Researcher: The binder covers a mostly helical surface, edged by loops, on the HPr-like protein Crh from Oscillospiraceae. It is a 64-residue minibinder that presents two helices.

Target sequence: MIRVKITDRNGLHARPAGLVTSIAQAYPGEVFLEKGHERCNAKNIFAVMALEAEYGDFVNVIACGKNSEKIEKEIEKAIQGFDEASSGERSF

Starting binder: VSEYDFFLPNPRRIIESYKDQVEEFKDFVRRNGLDSKKAKRMIEDVEEFLEELEEALEELEEEQ

Computed backbone of the complex, before any changes:
Amino acid sequence: MIRVKITDRNGLHARPAGLVTSIAQAYPGEVFLEKGHERCNAKNIFAVMALEAEYGDFVNVIACGKNSEKIEKEIEKAIQGFDEASSGERSF
Amino acid sequence: VSEYDFFLPNPRRIIESYKDQVEEFKDFVRRNGLDSKKAKRMIEDVEEFLEELEEALEELEEEQ
């Protein structure tokens, strides 16, 4: 499980939700997004959008099965609309 | 089954899955009287996203 901050100004709208869902659907195990007490199946694009995760919110990404950490990281990248952060722009 | 099922979403299958989810959501909205402005916007946003995906995929297939 990883905790992800929403950095997209429009929140988890259709485009990032679709990227999350495509990654989740490729994964054979279960994948959930969780905001507060609300949990959804990340393989359903409308369920993801219905969380109404907004800019600055935190969501938990929970993958169950092999390579869960890798899938959780891929979903983090999709949620944050990345961004070439993989270029190492973070100062710390 | 192995890692190949794991890494290989067929783009057509993904698009079809989203289309099924759109229809299910429309049915849900209709049956429950939830035909709100917000629900309509969500459907439109997803349908527009799907159109972009389909167009991109068709262009790749036409190039052969």

Modeller: Every structure and every verdict on binding here is computed, not measured. Each design is compared with the incumbent, the best so far.

Researcher: The binder's Phe6 grazes target Asn67, and its Val22 rests against target Phe46. Is F6Y+V22F bad news for binding?

Modeller: Yes, very bad news in the prediction, which finds no reliable pose. A second ring may crowd target Phe46, but neither swap can be blamed individually.

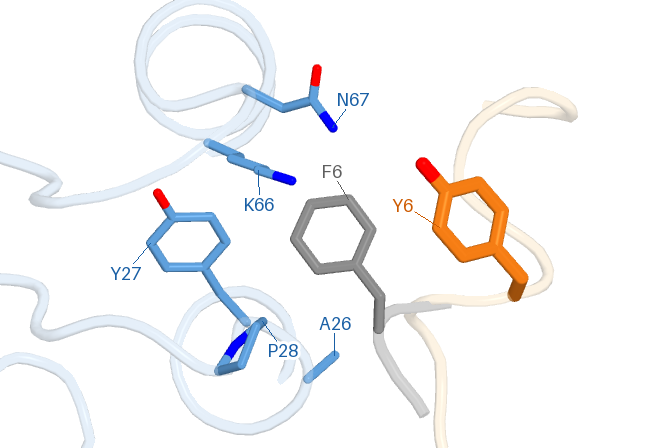
F6Y overlaid on the earlier pose near target Ala26, Tyr27, Pro28 and Asn67, with the old side chain gray, the new one orange and the target blue. The close-ups each come from a single predicted structure, whose polar contacts are dashed; the text follows the consensus of the predictions, so the two can differ.

Researcher: Binder Phe25 also leans on target Phe46. Does F25Y make a better or worse binder?

Modeller: Neither; predicted binding stays comparable. Tyrosine keeps the contact, so the shared ring is probably what matters. The incumbent stays.

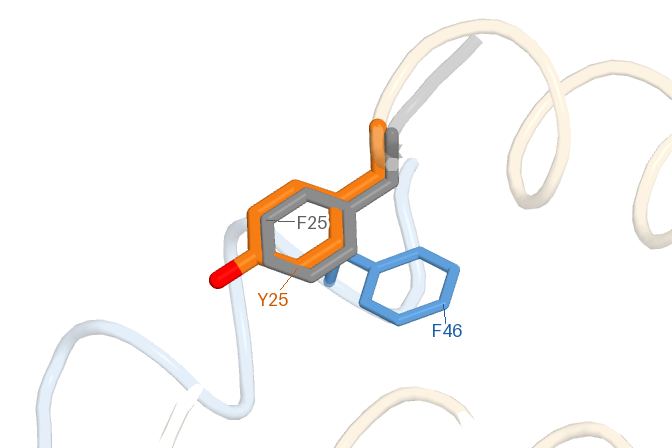
F25Y beside target Phe46.

Researcher: Met42, on the binder's second helix, lies against target Phe46 and Met49. Good or bad for binding: M42V?

Modeller: Bad, as modelled, and the pose becomes uncertain. Valine is short and branches next to the backbone, so it may fit this hydrophobic patch poorly.

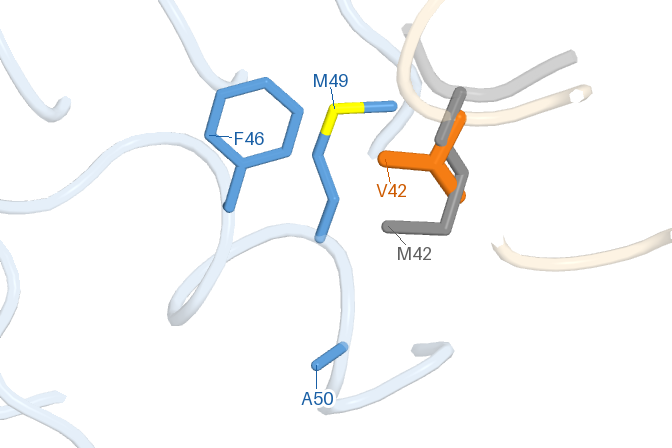
M42V with target Phe46, Met49 and Ala50.

Researcher: Binder Gln21 hydrogen-bonds to the backbone of target Lys43 and Ile45 and touches Asn44. What does Q21A do to engagement?

Modeller: Probably weaker engagement, with no dependable pose. Alanine's side chain cannot make those bonds, which likely help locate the binder's first helix.

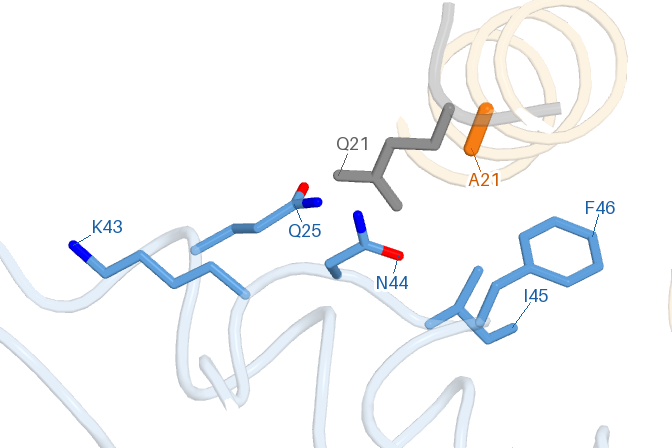
Q21A near target Lys43, Asn44, Ile45 and Phe46.

Researcher: Back to the binder's loop residue Phe6, which brushes target Asn67. Does F6D strengthen, weaken or preserve binding?

Modeller: Preserves it, by this estimate. Aspartate makes no lasting contact, while binder Gln21 picks up target Phe46. The ring seems dispensable here, but the starting design remains the incumbent.

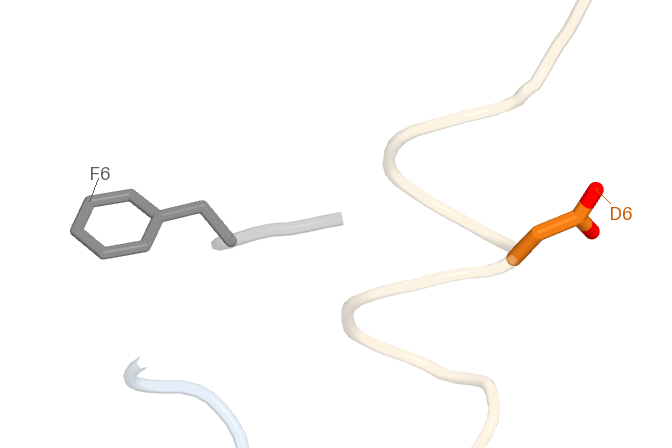
F6D with the old binder overlaid on the new pose and no target residue close enough to draw.

Researcher: Binder Tyr18 touches target Thr21 and hydrogen-bonds to the backbone of Gly18 and Ser22. Is Y18F bad news?

Modeller: No, the prediction is good news, and this becomes the incumbent. Phenylalanine keeps the Thr21 contact and loses the hydrogen bonds. Perhaps they never repaid the cost of stripping water from the hydroxyl.

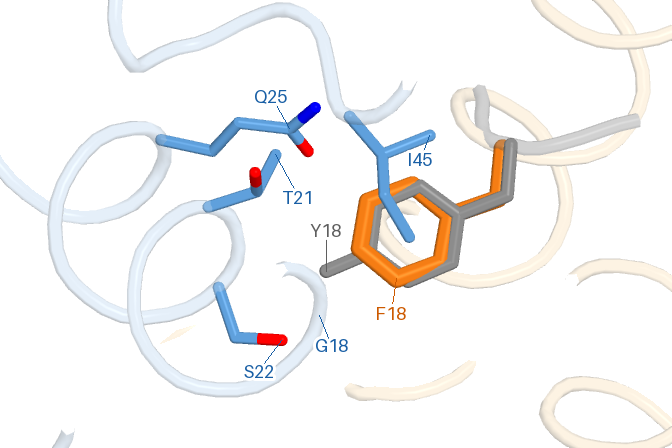
Y18F among target Gly18, Thr21, Ser22 and Ile45.

Researcher: Binder Met42 still meets target Phe46 and Met49. Better or worse with M42I?

Modeller: A worse binder, as predicted. Isoleucine keeps both contacts. Binder Ile43 loses target Phe46, while binder Gln21 gains it and binder Tyr4 reaches target Lys70. Like valine, isoleucine branches at its first side-chain carbon, so shape may be the problem.

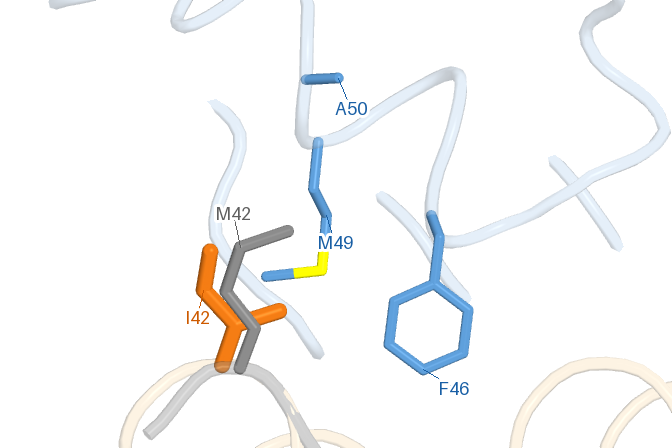
M42I with target Phe46, Met49 and Ala50.

Researcher: Binder Glu3 skims target Lys70, and binder Phe49 sits against target Arg15 and Gly18. Good or bad: E3R+F49A?

Modeller: Predicted to be bad. Arg3 holds no contact, and Ala49 only grazes target Ala14 and Arg15. Lost hydrophobic bulk could explain it, as could a positive charge near Lys70; the effects are not separated.

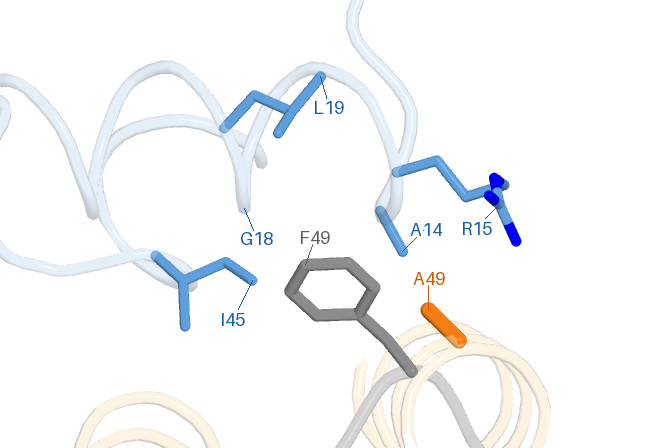
F49A near target Ala14, Arg15, Gly18 and Ile45.

Researcher: Binder Val22 contacts target Phe46, and Phe49 again starts against target Arg15 and Gly18. What follows from V22K+F49L?

Modeller: Probably stronger engagement, so both swaps enter the incumbent. Lys22 keeps the Phe46 contact, plausibly through its long hydrocarbon stem, and Leu49 lightly touches target Ala14, Gly18 and Ile45. Binder Ile14 gains target Gln25, while binder Ile43 and Val46 lose target Phe46 and Ile45, respectively. These contacts do not clearly explain the gain, and neither swap earns sole credit.

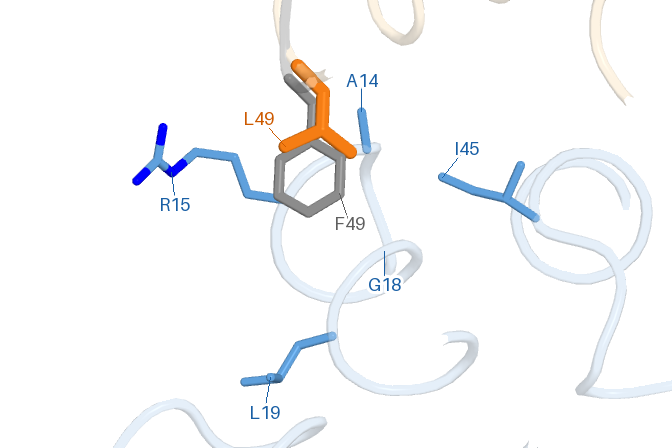
F49L near target Ala14, Arg15, Gly18 and Ile45.

Researcher: Tyr4, in the binder's opening loop, has no persistent target contact. Does Y4E strengthen, weaken or preserve binding?

Modeller: Preserves it, by this estimate, leaving the incumbent in place. Glu4 brushes target Asn67, binder Phe7 gains target Ile71, and binder Ile14 loses target Gln25. The loop seems able to rearrange at little cost.

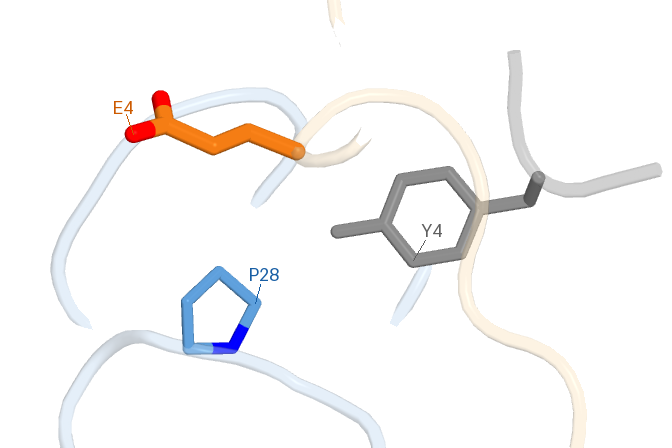
Y4E near target Pro28, with the old binder overlaid on the new pose.

Researcher: Binder Gln21 retains its bonds to the backbone of target Lys43 and Ile45. Is Q21R bad news?

Modeller: Yes, bad news for predicted binding. Arginine lies against target Asn44 and Phe46, the hydrogen bonds vanish, and the binder shifts. Glutamine's amide can both donate and accept, which probably suits this backbone as neither arginine nor alanine does.

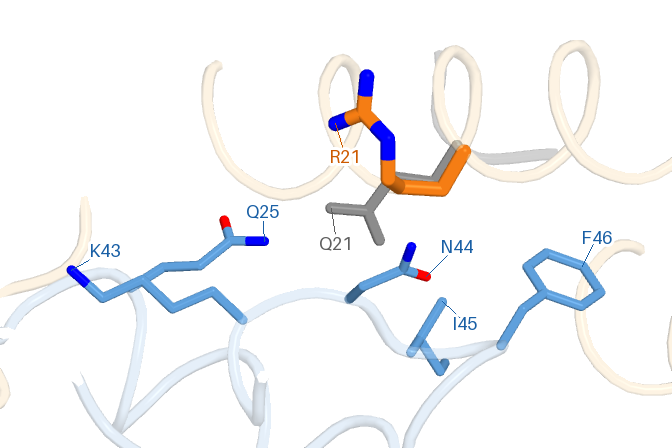
Q21R near target Lys43, Asn44, Ile45 and Phe46.

Researcher: Binder Met42 now touches target Ala50 as well as Phe46 and Met49. Better or worse with M42Y?

Modeller: Neither; it is predicted to be comparable, so methionine stays. Tyrosine keeps those contacts and hydrogen-bonds to target Glu52. Both residues have reach without early branching, which may distinguish them from valine and isoleucine.

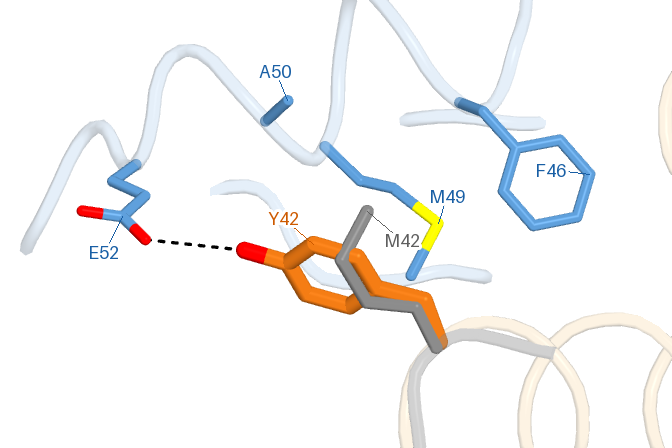
M42Y with target Phe46, Met49, Ala50 and Glu52.

Researcher: Binder Asp45 only skirts target Ala14 and Met49. Good or bad: D45Y?

Modeller: Bad, in the model. Yet tyrosine sits more firmly against both, and binder Val46 regains target Ile45. The added contacts leave the decline unexplained.

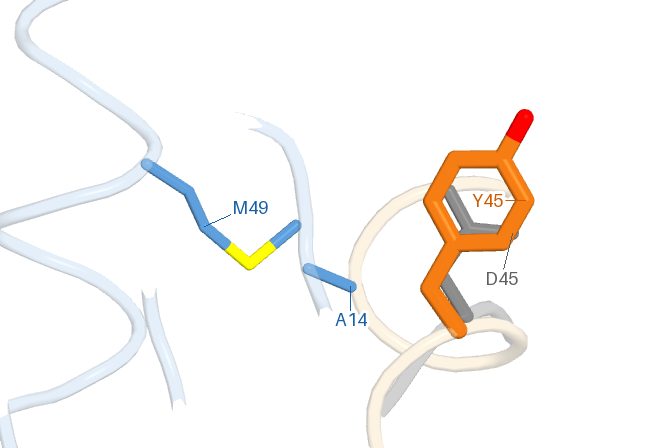
D45Y beside target Ala14 and Met49.

Researcher: Binder Glu52 forms a salt bridge with target Arg15. What does E52L mean for engagement?

Modeller: Probably no change, and the incumbent holds. Leucine just brushes Arg15, and the pose moves. Salt bridges at an interface's edge compete with water, so this one may contribute little.

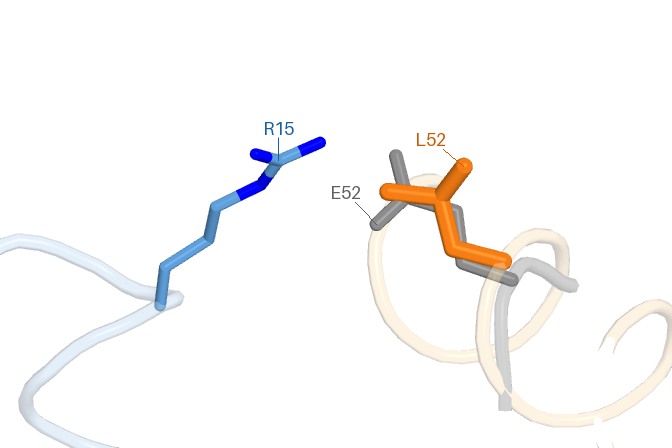
E52L beside target Arg15.

Researcher: Binder Phe25 rests on target Phe46, while binder Leu49 grazes target Ala14, Gly18 and Ile45. Does F25L+L49Q strengthen, weaken or preserve binding?

Modeller: Weakens it greatly, by this estimate, and no credible pose emerges. The design removes a ring beside Phe46 and puts a polar amide near a nonpolar patch. Either or both could be responsible.

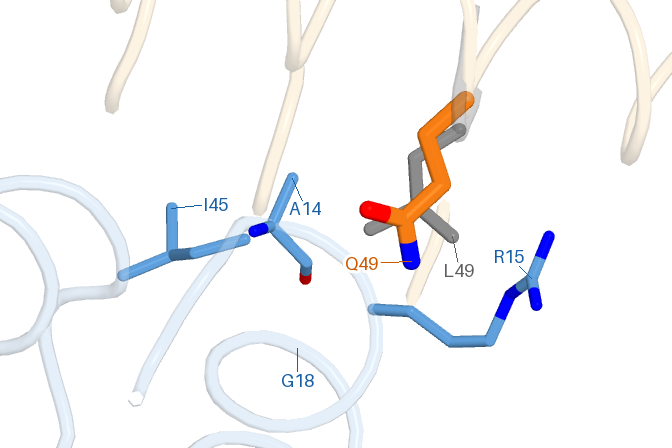
L49Q near target Ala14, Arg15, Gly18 and Ile45.

Researcher: Binder Ile14 lies against target Ser22 and Gln25. Is I14T bad news?

Modeller: No, neither good nor bad in the prediction, so isoleucine stays. Threonine keeps only a faint contact with Ser22, suggesting that this packing matters little.

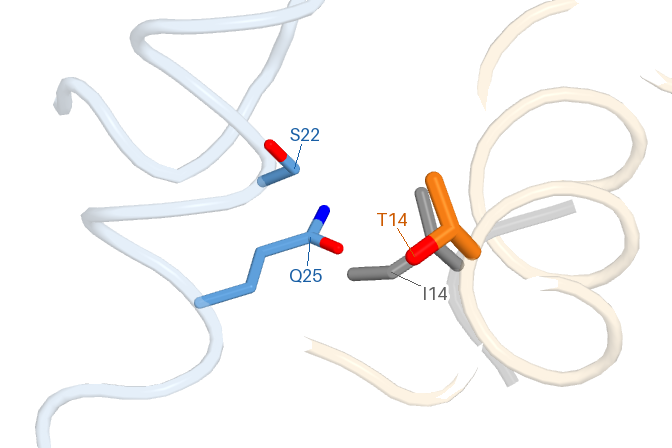
I14T beside target Ser22 and Gln25.

Researcher: Val1, at the binder's tip, has no stable target contact. Better or worse with V1S?

Modeller: A better binder, as computed, and the new incumbent. Serine makes no stable contact either, though binder Tyr4 now meets target Lys70. The loop may settle differently, but the contacts offer no firm explanation.

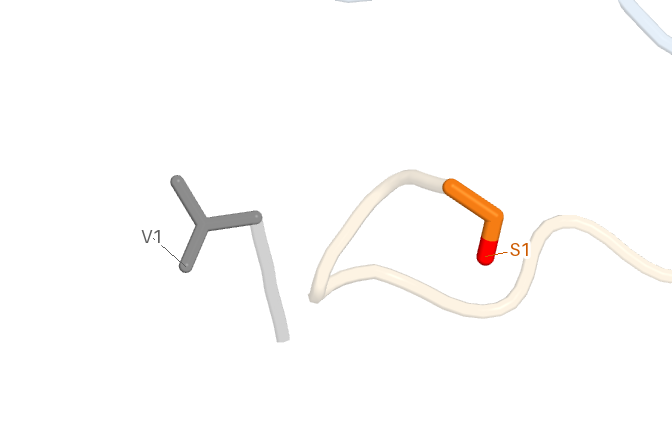
V1S with the old binder overlaid on the new pose and no target residue close enough to draw.

Researcher: Which design is best overall?

Modeller: That last one, carrying V1S+Y18F+V22K+F49L. Its modelled interface is confident, and it is predicted to bind far better than the start.

Final binder: SSEYDFFLPNPRRIIESFKDQKEEFKDFVRRNGLDSKKAKRMIEDVEELLEELEEALEELEEEQ

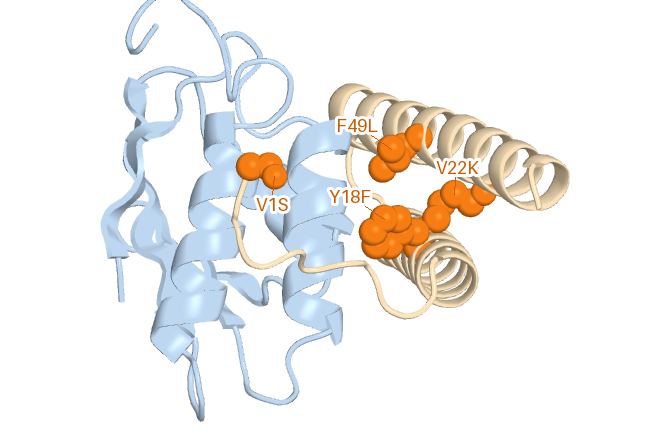
The final complex, with the target pale blue, the binder pale orange and side chains that differ from the start as orange spheres.

Researcher: What does this target want from a binder?

Modeller: The predictions favor a largely hydrophobic cover over target Phe46 and Met49, supplied by binder positions 22, 25, 42 and 46. They favor methionine or tyrosine at 42 over valine or isoleucine, and accept either phenylalanine or tyrosine at 25. Binder Gln21 is the preferred partner for the backbone of target Lys43 and Ile45, and phenylalanine is preferred to tyrosine at 18, against target Gly18, Thr21 and Ile45. Lys22 and Leu49 are supported only as a pair.

Binder positions 4, 6, 14 and 52 look more forgiving, although serine at the tip improves the prediction for unclear reasons. The predictions argue against alanine or arginine at 21 and tyrosine at 45. They also warn against phenylalanine at 22, leucine at 25, and alanine or glutamine at 49, though each of those appears only alongside another swap.